Design notes: a two-helix minibinder against a TetR-family regulator

The target is a transcriptional regulator of the TetR family from Actinomycetota, and the chain shown may be one domain of it. Proteins of this family typically bind DNA and often respond to small molecules.

Target sequence: MPKDKTQSHELVMRAAKEEFLELGYEKASMRSIAEKAGLTGGALYKHFASKEEMFSALIDPVFEEMVRFYREQTNRSRHVLLAEGVDAFEQASAESSQLLLKFVYSHFDEFQLMFHAPQGTKYADIRERMVQMEMESSQGQERVVKDDPTDDPGFSEDLKHIFFTMSLVPLFEIIEHRYRYDEAKRIVAVISEAQNYAWSRMLALSKESNGSS

The site is a mostly helical surface. Its nonpolar part includes target residues Phe63, Met66, Leu100, Phe103, Met114, Met130, Leu171 and Val188. Around this lie charged residues, among them Arg71, Arg78, Asp87, Lys122, Arg129 and Glu134, with Asp147 in a loop.

The binder is a 63-residue minibinder. Helix 1 lies along the more polar side of the site, helix 2 covers the nonpolar part, and a short loop closes the chain.

Starting sequence: MKNLTPEEKARKEERTRKLKAILDNQDEELDEAEKAGGDSEEEDMILALVLFFRYLMGLYPVN

The two are predicted to dock like this:
């Protein structure tokens, strides 16, 4: 019966997610997942060829939706920026920030799996890799918007690295320690404002040093 | 109603230009990463997560 296969797939996905969340990737096993799903090992392999394929099937759809949602929000904010200016953009971005946080909480289990993924998966070392990528992306942005070639980024580069590392920590901590959604909303709002103030002040201090020439 | 001085208007126009350039560049980076495929699939994921979290935290280098 066709609906038996659909129900079996949903049971497999639920069992896999429970196993990975309980035991972690390395201790999770295809045999244990099959048992949780009420399937033989052979029947499980009809759904997935490997533990790695199963793990990716849980996370990849969330990643794809995350990218689509991100692009929707930035397109909206870009439209606001061009139509209504910077002050309206900042307000729209604050609203989008809370929507993106809601997305994280709608998929909180998958973000847990992602951030605890072991060596040998494409998700390994995700926190460290995000910090390094943040530095690379920021450097590209700086070149695009930099108007004065005499600006000295040496001190700014060191501060940017420290600042980017710090800027990701609140979300890493929220996910790691499973903060409640209402607590996370308050934390993000407060810290995001503080970080933007600190960043703006850092830029001003950097320009004062360069402007003395 | 705000009647901006010429100086204030120029500052807002410059910030608008910089923010637009940042947003466009982020879209291009993400588009290029997605087209690369293969070996860069993991980099695509990391870049998308970084951009998502940066936007979530409201952190822009020109603010």
């Amino acid at each position: 019966m066709p609906k038996d296969k659909t129900q079996s797939h949903e049971l497999v996905m639920r069992a896999a997610k429970e196993e990975f969340l309980e035991l972690g990737y390395e201790k999770a096993s295809m045999r244990s997942i099959a048992e949780k799903a009420g399937l033989t090992g052979g029947a499980l392999y009809k759904h997935f060829a490997s533990k790695e394929e199963m793990f990716s099937a849980l996370i990849d759809p969330v990643f794809e939706e995350m990218v689509r949602f991100y692009r929707e929000q930035t397109n909206r904010s870009r439209h606001v920026l061009l139509a209504e200016g910077v002050d309206a953009f900042e307000q729209a971005s604050a609203e989008s920030s809370q929507l993106l946080l809601k997305f994280v909480y709608s998929h909180f289990d998958e973000f847990q799996l992602m951030f605890h993924a072991p060596q040998g998966t494409k998700y390994a070392d995700i926190r460290e890799r995000m910090v390094q990528m943040e530095m690379e992306s920021s450097q590209g942005q700086e070149r695009v918007v930099k108007d004065d070639p005499t600006d000295d980024p040496g001190f700014s580069e060191d501060l940017k690295h420290i600042f980017f590392t710090m800027s990701l920590v609140p979300l890493f901590e929220i996910i790691e320690h499973r903060y409640r959604y209402d607590e996370a909303k308050r934390i993000v709002a407060v810290i995001s404002e503080a970080q933007n103030y600190a960043w703006s002040r850092m830029l001003a201090l950097s320009k004062e040093s360069n402007g003395s020439s | 109603m705000k009647n901006l001085t010429p100086e204030e208007k120029a500052r807002k126009e410059e910030r608008t230009r910089k923010l637009k350039a940042i947003l466009d560049n982020q879209d291009e980076e993400l588009d290029e990463a997605e087209k690369a495929g293969g070996d860069s699939e993991e980099e695509d994921m990391i870049l998308a997560l970084v951009l998502f979290f940066r936007y979530l935290m409201g952190l822009y280098p020109v603010n």

Structures and binding changes alike are outputs of a computational model that scores predicted interfaces; nothing here is measured. Each design below is compared with the parent sequence, meaning the best design at that point.

1. This design combines p.Leu19Ala, p.Asp31Ser and p.Leu47Asn. In the parent sequence, Leu19 on helix 1 packs against target Leu81 and Phe89, Asp31 on the same helix forms a salt bridge with target Arg71, and Leu47 on helix 2 packs against target Met133. If the binder undergoes these three substitutions, its complex with the target is predicted to form about as readily, so the parent sequence stays. Ala19 and Asn47 keep their partners, while Ser31 has no steady contact. Binder Arg15 gains a salt bridge with target Asp87, which may help to offset the one lost at position 31.

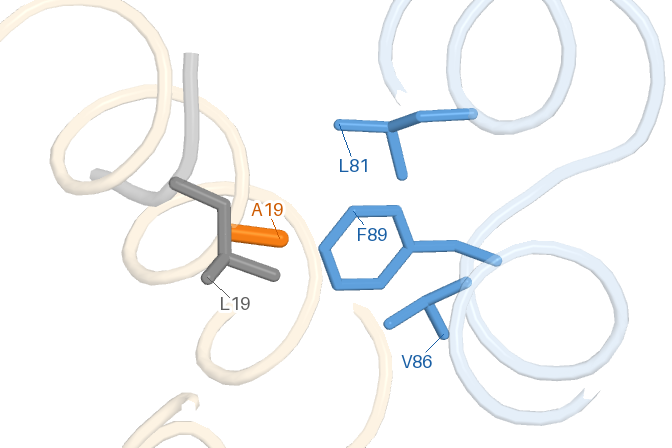
Close-up of p.Leu19Ala near target Leu81, Val86 and Phe89, with the old side chain in gray, the new one in orange and the target's residues in blue. Throughout, dashed lines are the polar contacts of just the one model drawn; only those that persist from model to model count as bonds in the text.

2. The substitutions are p.Glu29Arg, p.Glu43Asp and p.Leu56Arg. Glu29 on helix 1 hydrogen-bonds to target Ser137, and Glu43 on helix 2 makes only light contact with target Met133. Leu56, near the end of helix 2, packs against target Leu100, Leu101, Leu171 and Val188, and its backbone hydrogen-bonds to target Ser97. When the three changes are introduced into the parent sequence, predicted binding is weakened, and they are not carried forward. Arg29 keeps the bond to Ser137 and adds a salt bridge with target Glu136. Arg56, however, loses all four nonpolar partners and instead meets Ser97 and target Ser192. Placing a charge where a nonpolar side chain was buried is a likely cost, though the three changes are not separated here.

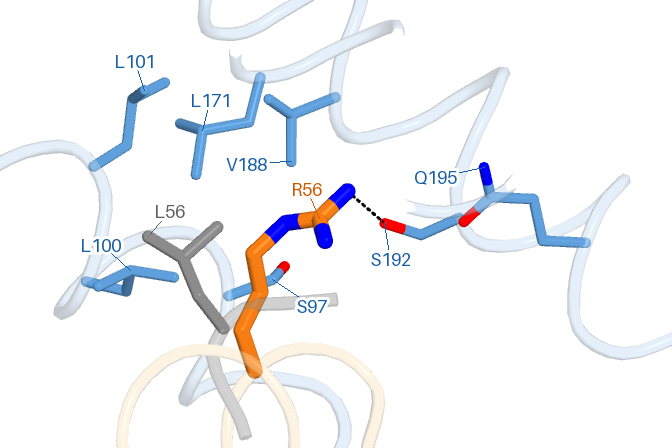
Close-up of p.Leu56Arg near target Ser97, Leu100, Leu101, Leu171, Val188, Ser192 and Gln195.

3. Here p.Lys18Arg, p.Lys20Glu and p.Phe52Met are made together. On helix 1, Lys18 packs against target Val145 and Lys20 against target Leu82. On helix 2, Phe52 packs against target Met66, Leu100, Phe103 and Val104. The triple variant is expected to bind the target less avidly than the parent sequence, which therefore remains. Arg18 gains a salt bridge with target Asp147, and Glu20 still rests on Leu82. Met52 loses Phe103 and picks up target Phe111, while the backbone hydrogen bond from binder Leu23 to target Arg78 disappears. Loss of the aromatic ring at position 52 may contribute, but the effect cannot be assigned to one substitution.

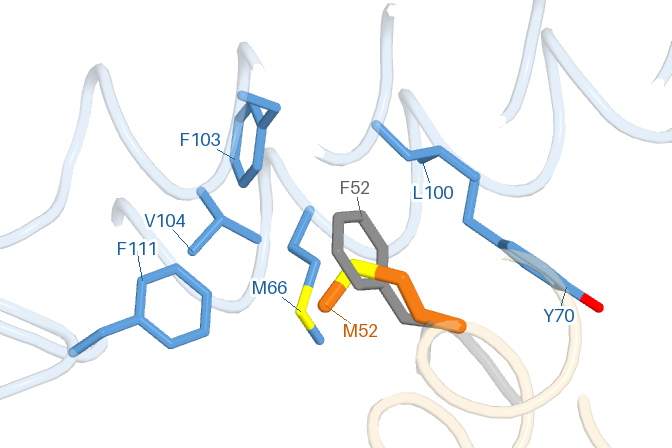
Close-up of p.Phe52Met near target Met66, Tyr70, Leu100, Phe103, Val104 and Phe111.

4. This design carries the single substitution p.Thr16Ala. Thr16 sits on helix 1 and packs against target Leu81. If the binder undergoes this change, its complex with the target is predicted to form as readily as before, and the parent sequence is kept. Ala16 still packs against Leu81. The contact is nonpolar on the target's side, so the hydroxyl group of threonine probably adds little.

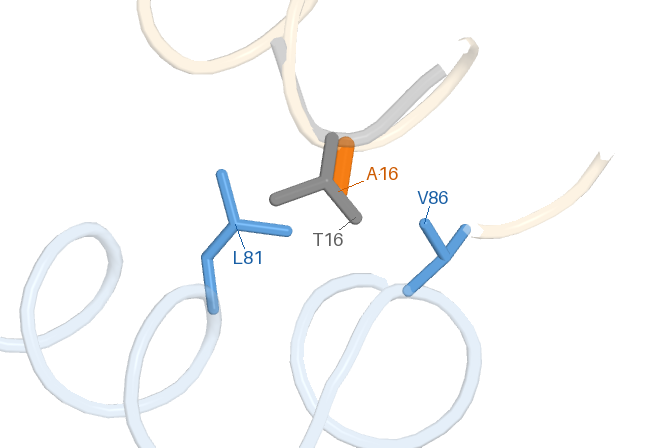
Close-up of p.Thr16Ala near target Leu81 and Val86.

5. The changes are p.Lys18Ile, p.Asp31Gln and p.Tyr55Trp. Lys18 packs against target Val145, and Asp31 pairs with target Arg71. Tyr55 on helix 2 packs against target Tyr70, Gln73, Thr74, Ser96 and Leu100, and also hydrogen-bonds to Ser77 and to the backbone of Gln73. When these substitutions enter the parent sequence, predicted binding is left essentially unchanged, and they are not adopted. Ile18 keeps Val145, and Gln31 only grazes Arg71. Trp55 gives up both hydrogen bonds but still packs against Tyr70, Thr74 and Leu100, now joined by Ser77 and target Phe89. The retained aromatic packing may compensate for the lost polar contacts.

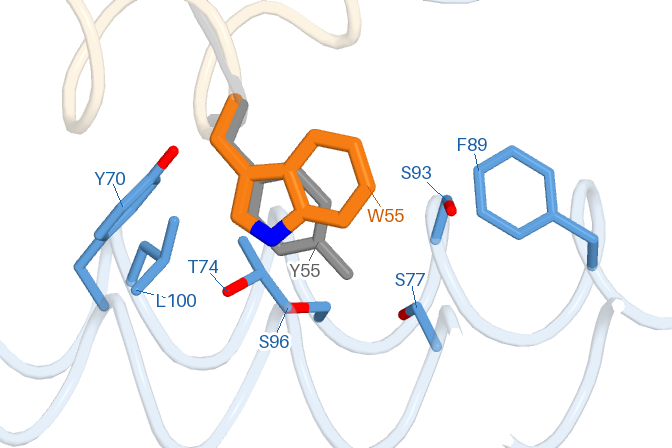
Close-up of p.Tyr55Trp near target Tyr70, Thr74, Ser77, Phe89, Ser93, Ser96 and Leu100.

6. A single substitution, p.Gln26His, is made on helix 1, where Gln26 hydrogen-bonds to target Tyr70. The variant is predicted to bind the target about as well as the parent sequence, which stays in place. His26 has only light contact with Tyr70, Ser137 and Gln141. The modelled hydrogen bond therefore appears to contribute little to overall binding.

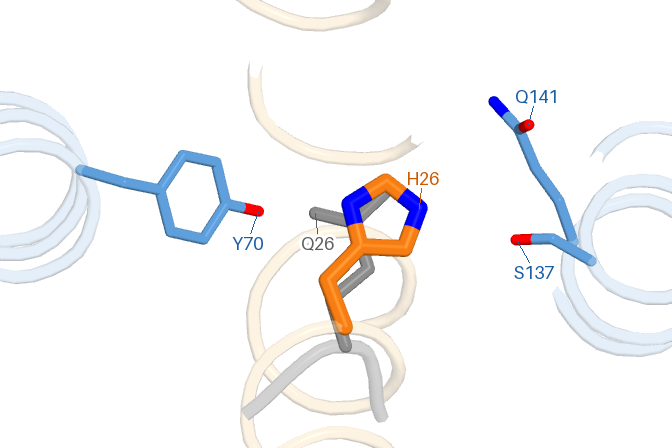
Close-up of p.Gln26His near target Tyr70, Ser137 and Gln141.

7. This design carries p.Asn25Phe alone. Asn25 lies on helix 1 and packs against target Gln141 and Val144. If the binder undergoes this substitution, its complex with the target is predicted to form more readily, and Phe25 becomes part of the parent sequence. The new side chain holds both earlier partners and adds target Gly140. Neighboring Gln26 now hydrogen-bonds to Gln141, while Phe53 loses target Ile175 and Leu59 loses target Phe164. A larger, nonpolar ring probably covers more of this surface than the small polar asparagine.

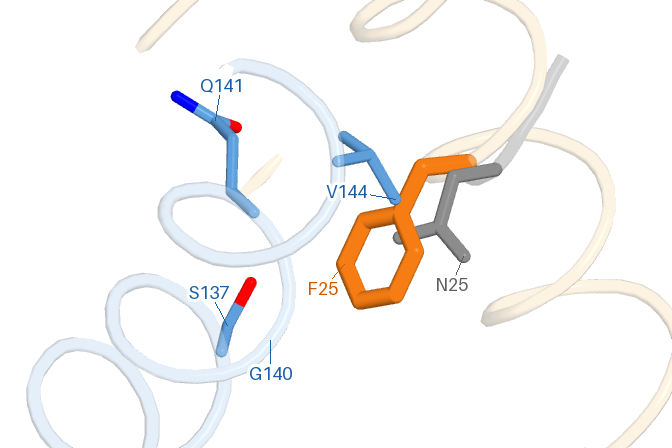
Close-up of p.Asn25Phe near target Ser137, Gly140, Gln141 and Val144.

8. The substitution is p.Glu41Tyr, at the start of helix 2. In the current parent sequence, Glu41 makes only slight contact with target Lys122. When the tyrosine is introduced, predicted binding is essentially unchanged, and glutamate is retained. Tyr41 packs against target Asp60, Phe63 and Lys122, but the backbone hydrogen bond from binder Pro61 to target Trp199 is lost. The extra local packing does not translate into a predicted gain, and the contacts alone do not settle why.

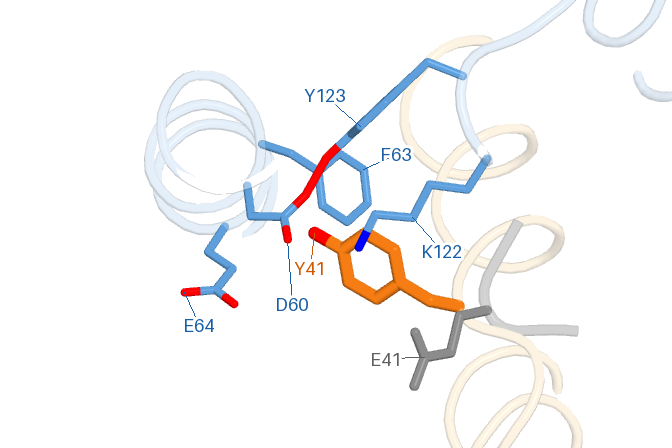
Close-up of p.Glu41Tyr near target Asp60, Phe63, Glu64, Lys122 and Tyr123.

9. Three phenylalanines are introduced: p.Leu51Phe, p.Tyr60Phe and p.Asn63Phe. Leu51 on helix 2 packs against target Tyr70, and Tyr60 in the loop against target Phe89. Asn63, the last residue, lightly touches target Asn196, Trp199 and Ser200. The variant is likely, by prediction, to bind the target about as well as the parent sequence, and none of the changes is kept. Phe51 and Phe60 hold their former partners. Phe63 moves to target Glu142, Val145, Lys160 and Trp199. Much of that new surface is polar or charged, which may limit what a nonpolar ring can gain there.

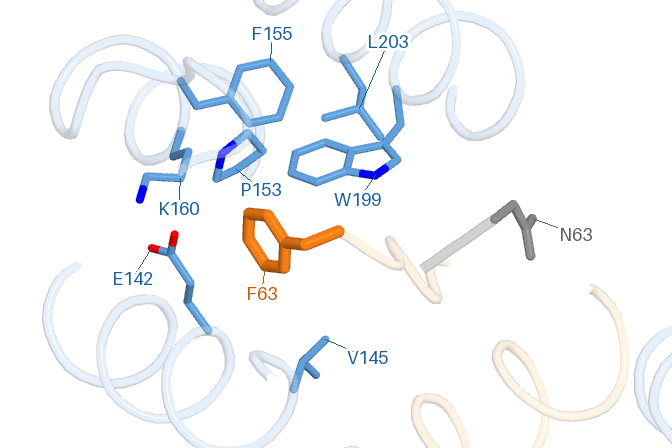
Close-up of p.Asn63Phe near target Glu142, Val145, Pro153, Phe155, Lys160, Trp199 and Leu203, with the old binder laid onto the new pose.

10. This design combines p.Arg15Gln, p.Asp44Tyr and p.Tyr55Phe. Arg15 on helix 1 packs against target Val86 and forms a salt bridge with target Glu90. Asp44 on helix 2 only brushes target Phe63. Tyr55 packs against target Tyr70, Gln73, Thr74, Ser96 and Leu100, with hydrogen bonds to Ser77 and to the backbone of Gln73. If the binder undergoes all three substitutions, its complex is predicted to form more readily, and they enter the parent sequence together. Gln15 keeps only a light touch on Val86, whereas Tyr44 now packs against Phe63. Phe55 loses both hydrogen bonds but retains its packing partners and adds Ser77 and Ser93. Greater aromatic packing at positions 44 and 55 may outweigh the lost polar contacts; the share of each change is unknown.

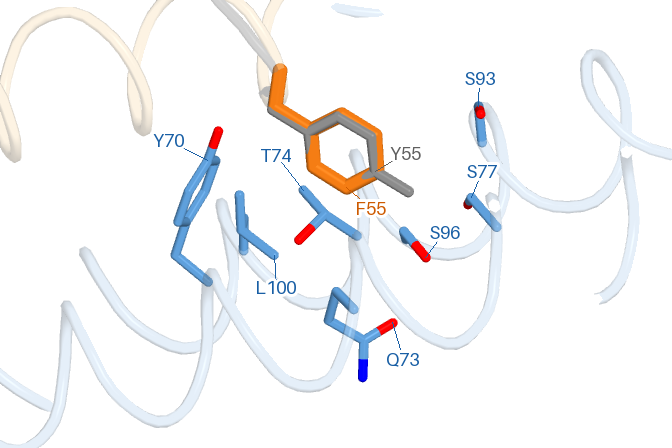
Close-up of p.Tyr55Phe near target Tyr70, Gln73, Thr74, Ser77, Ser93, Ser96 and Leu100.

11. Position 26 changes again, now as p.Gln26Tyr. In the present parent sequence, Gln26 hydrogen-bonds to target Gln141. When tyrosine is introduced, binding to the target is predicted to stay essentially the same, and glutamine remains. Tyr26 preserves the hydrogen bond to Gln141. Small packing contacts from binder Ala21 to target Val144 and from Glu29 to target Ser137 are lost. The side chain's added size brings no new steady contact, which is consistent with the flat result.

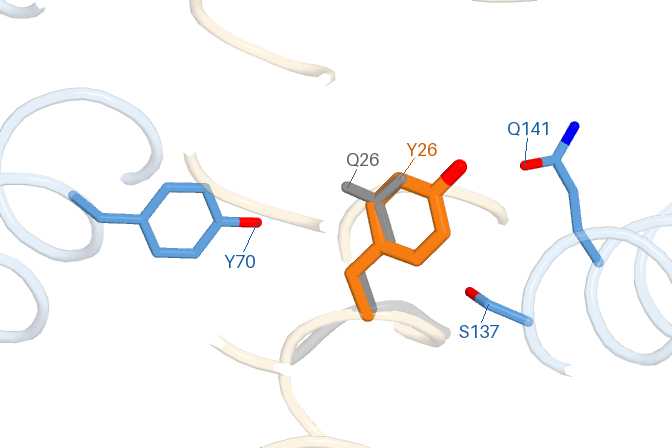
Close-up of p.Gln26Tyr near target Tyr70, Ser137 and Gln141.

12. The substitutions are p.Glu43Asp, p.Arg54Lys and p.Gly58Arg. Glu43 lightly touches target Met133. Arg54, also on helix 2, forms a salt bridge with target Glu134 and hydrogen bonds to Ser137 and Gln141. Gly58, at the start of the loop, lies close to target Ser192 and Asn196. The variant is predicted to bind about as well as the parent sequence, which is unchanged. Asp43 packs against Met133, and Lys54 keeps Glu134 and Gln141 but loses Ser137. Arg58 reaches target Ser93, Ala94, Ser97 and the backbone of Glu90. Elsewhere, Glu41 loses its salt bridge with target Lys122, so gains and losses may roughly cancel.

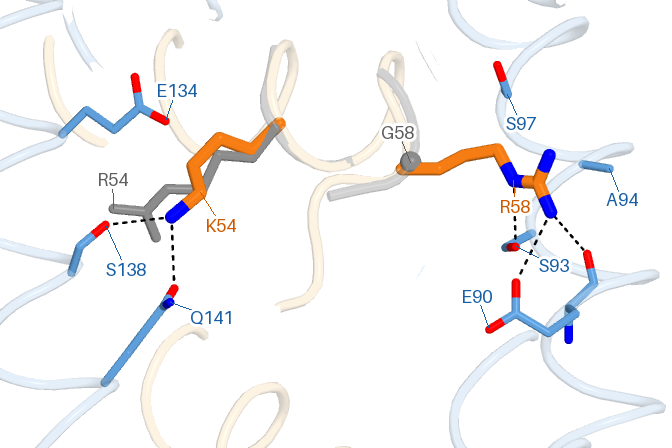
Close-up of p.Gly58Arg and p.Arg54Lys near target Glu90, Ser93, Ala94, Ser97, Glu134, Ser138 and Gln141.

13. This design carries p.Asn63Asp at the end of the chain, where Asn63 hydrogen-bonds to target Ser200. If the binder undergoes this substitution, its complex with the target is predicted to form as readily, and asparagine stays. Asp63 makes only light contact with Ser200, Leu203 and Lys207. The terminal hydrogen bond therefore seems to matter little in the model.

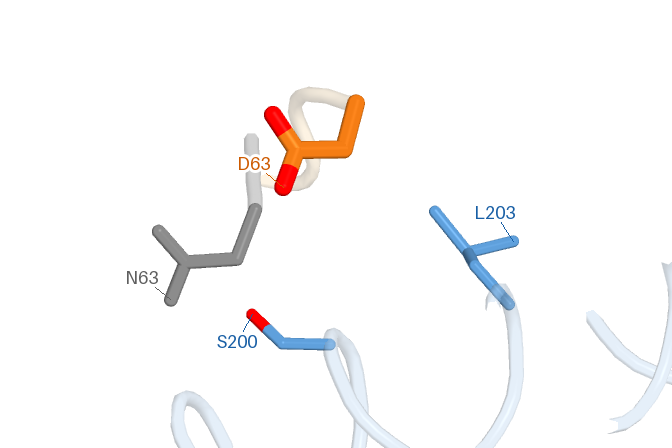
Close-up of p.Asn63Asp near target Ser200 and Leu203, with the old binder laid onto the new pose.

14. Here p.Lys18Phe, p.Asp27Met and p.Leu49Lys are introduced together. On helix 1, Lys18 packs against target Val145 and pairs with target Asp147, while Asp27 forms a salt bridge with target Arg78. On helix 2, Leu49 packs against target Met66, Met114, Ile126 and Met130. With all three changes in the parent sequence, predicted binding is weakened, and they are set aside. Phe18 keeps Val145 but not the salt bridge, and Met27 packs against target Arg71 and Thr74 instead of pairing with Arg78. Lys49 keeps Met66 and Met130 but loses Met114 and Ile126. A charge among nonpolar residues and the loss of two salt bridges are both plausible causes, which this design cannot separate.

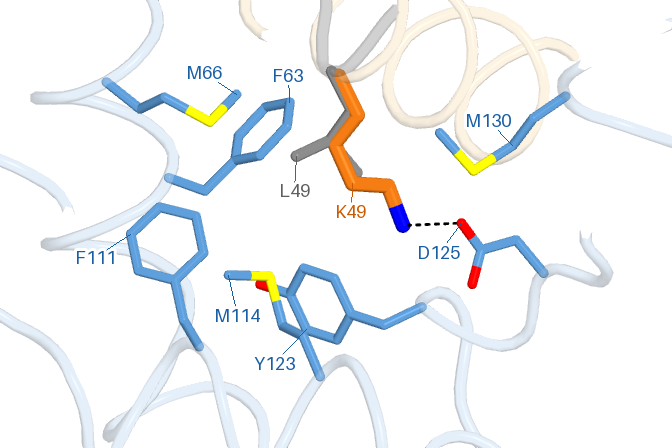
Close-up of p.Leu49Lys near target Phe63, Met66, Phe111, Met114, Tyr123, Asp125 and Met130.

15. The substitution p.Glu29Arg is now made alone. Glu29 packs against target Ser137 and hydrogen-bonds to it. The variant is expected to bind the target about as avidly as the parent sequence, so glutamate is kept. Arg29 only skims Met133 and Ser137, and binder Arg54 also loses its hydrogen bond to Ser137. Binding in the model seems not to depend on these polar contacts, nor on the sign of the charge at position 29.

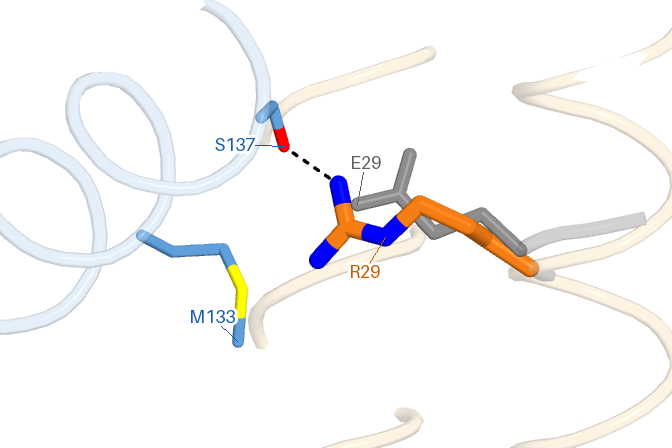
Close-up of p.Glu29Arg near target Met133 and Ser137.

16. This design isolates p.Arg54Lys. Arg54 pairs with target Glu134 and hydrogen-bonds to Ser137 and Gln141. If the binder undergoes this substitution, its complex is predicted to form as readily, and the parent sequence stands. Lys54 retains the salt bridge with Glu134 and the hydrogen bond to Gln141, but not the one to Ser137. Since both side chains are positively charged, the preserved pairing with Glu134 probably explains the small effect.

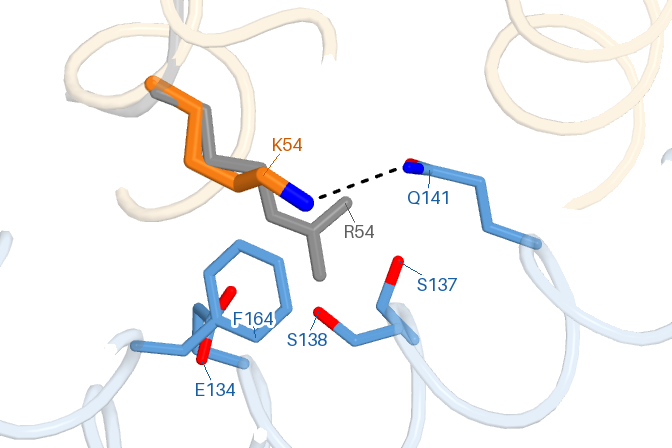
Close-up of p.Arg54Lys near target Glu134, Ser137, Ser138, Gln141 and Phe164.

17. The single substitution is p.Leu59Met in the loop, where Leu59 packs against target Phe164. When methionine is introduced, predicted binding is left essentially unchanged, and leucine remains. Met59 packs against Phe163, Phe164, Ser167 and Gln195, while the salt bridge between binder Lys18 and target Asp147 is lost. Both side chains are nonpolar and of similar size, in keeping with the similar result.

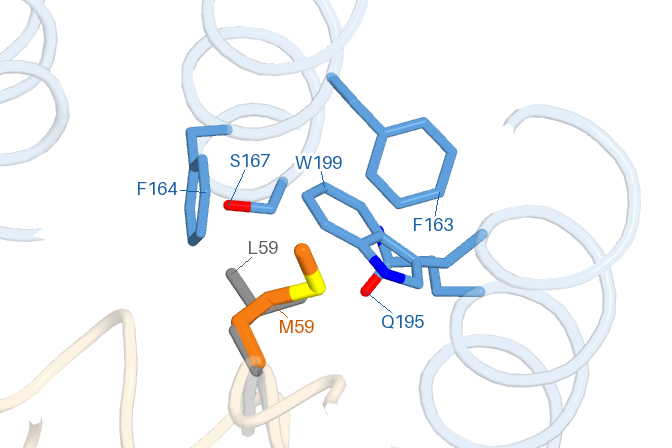
Close-up of p.Leu59Met near target Phe163, Phe164, Ser167, Gln195 and Trp199.

18. The substitutions are p.Glu43Asp, p.Gly58Arg and p.Pro61Asn. Glu43 touches target Met133 lightly, Gly58 lies near target Ser192 and Asn196, and Pro61 in the loop packs against target Trp199. The variant is predicted to bind about as well as the parent sequence, and no change is carried forward. Asp43 packs against Met133, and Asn61 stays on Trp199. Arg58 forms a salt bridge with target Glu90 and a hydrogen bond to Ser93. Binder Lys18 loses its salt bridge with target Asp147, so one charge pair may simply replace another.

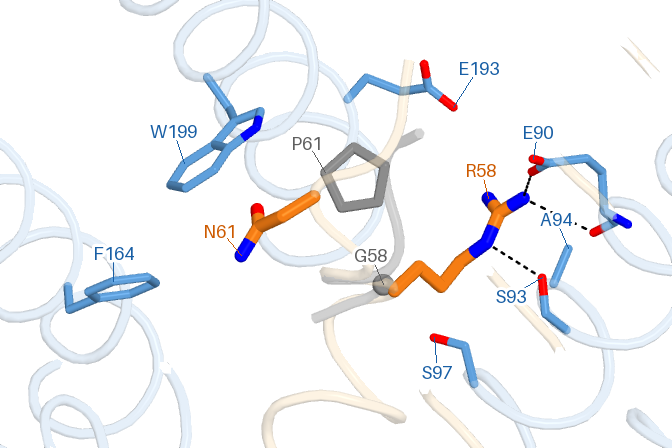
Close-up of p.Gly58Arg and p.Pro61Asn near target Glu90, Ser93, Ala94, Ser97, Phe164, Glu193 and Trp199.

The best design overall is thus the parent sequence left by the tenth design. It differs from the start by p.Arg15Gln, p.Asn25Phe, p.Asp44Tyr and p.Tyr55Phe, and it is predicted to bind far better than the starting design.

Final sequence: MKNLTPEEKARKEEQTRKLKAILDFQDEELDEAEKAGGDSEEEYMILALVLFFRFLMGLYPVN

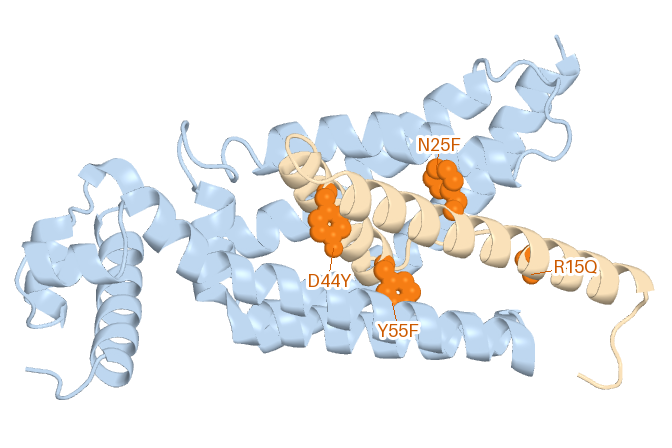
The whole final complex, with the target in pale blue, the binder in pale orange and the side chains that differ from the start shown as orange spheres.

What this target wants from a binder, as far as the predictions show, is a nonpolar helix 2 set against its nonpolar surface. Positions 49, 52, 53, 56 and 57 carry that contact. The predictions favor leucine at 49 and 56 and phenylalanine at 52, because every design that alters one of them is predicted to be weaker, although other changes are always present. A charged side chain at 49 or 56 is best avoided.

The clearest single lesson is at position 25, where phenylalanine alone improves predicted binding over asparagine. An aromatic residue also suits position 55: phenylalanine belongs to a favorable trio and tryptophan to a neutral one. Tyrosine at 44 shares the credit of that same trio, so its own value is unproven.

Helix 1 adds acidic residues facing target Arg71 and Arg78. Keeping Asp27 is prudent, since its only replacement falls in a weakened design, but Asp31 is replaced twice within neutral designs. Single substitutions at 16, 26, 29, 41, 54, 59 and 63 change little, so these positions offer room to vary. A new contact at the edge, such as those made by Tyr41 or Arg58, should not be taken as a gain in itself.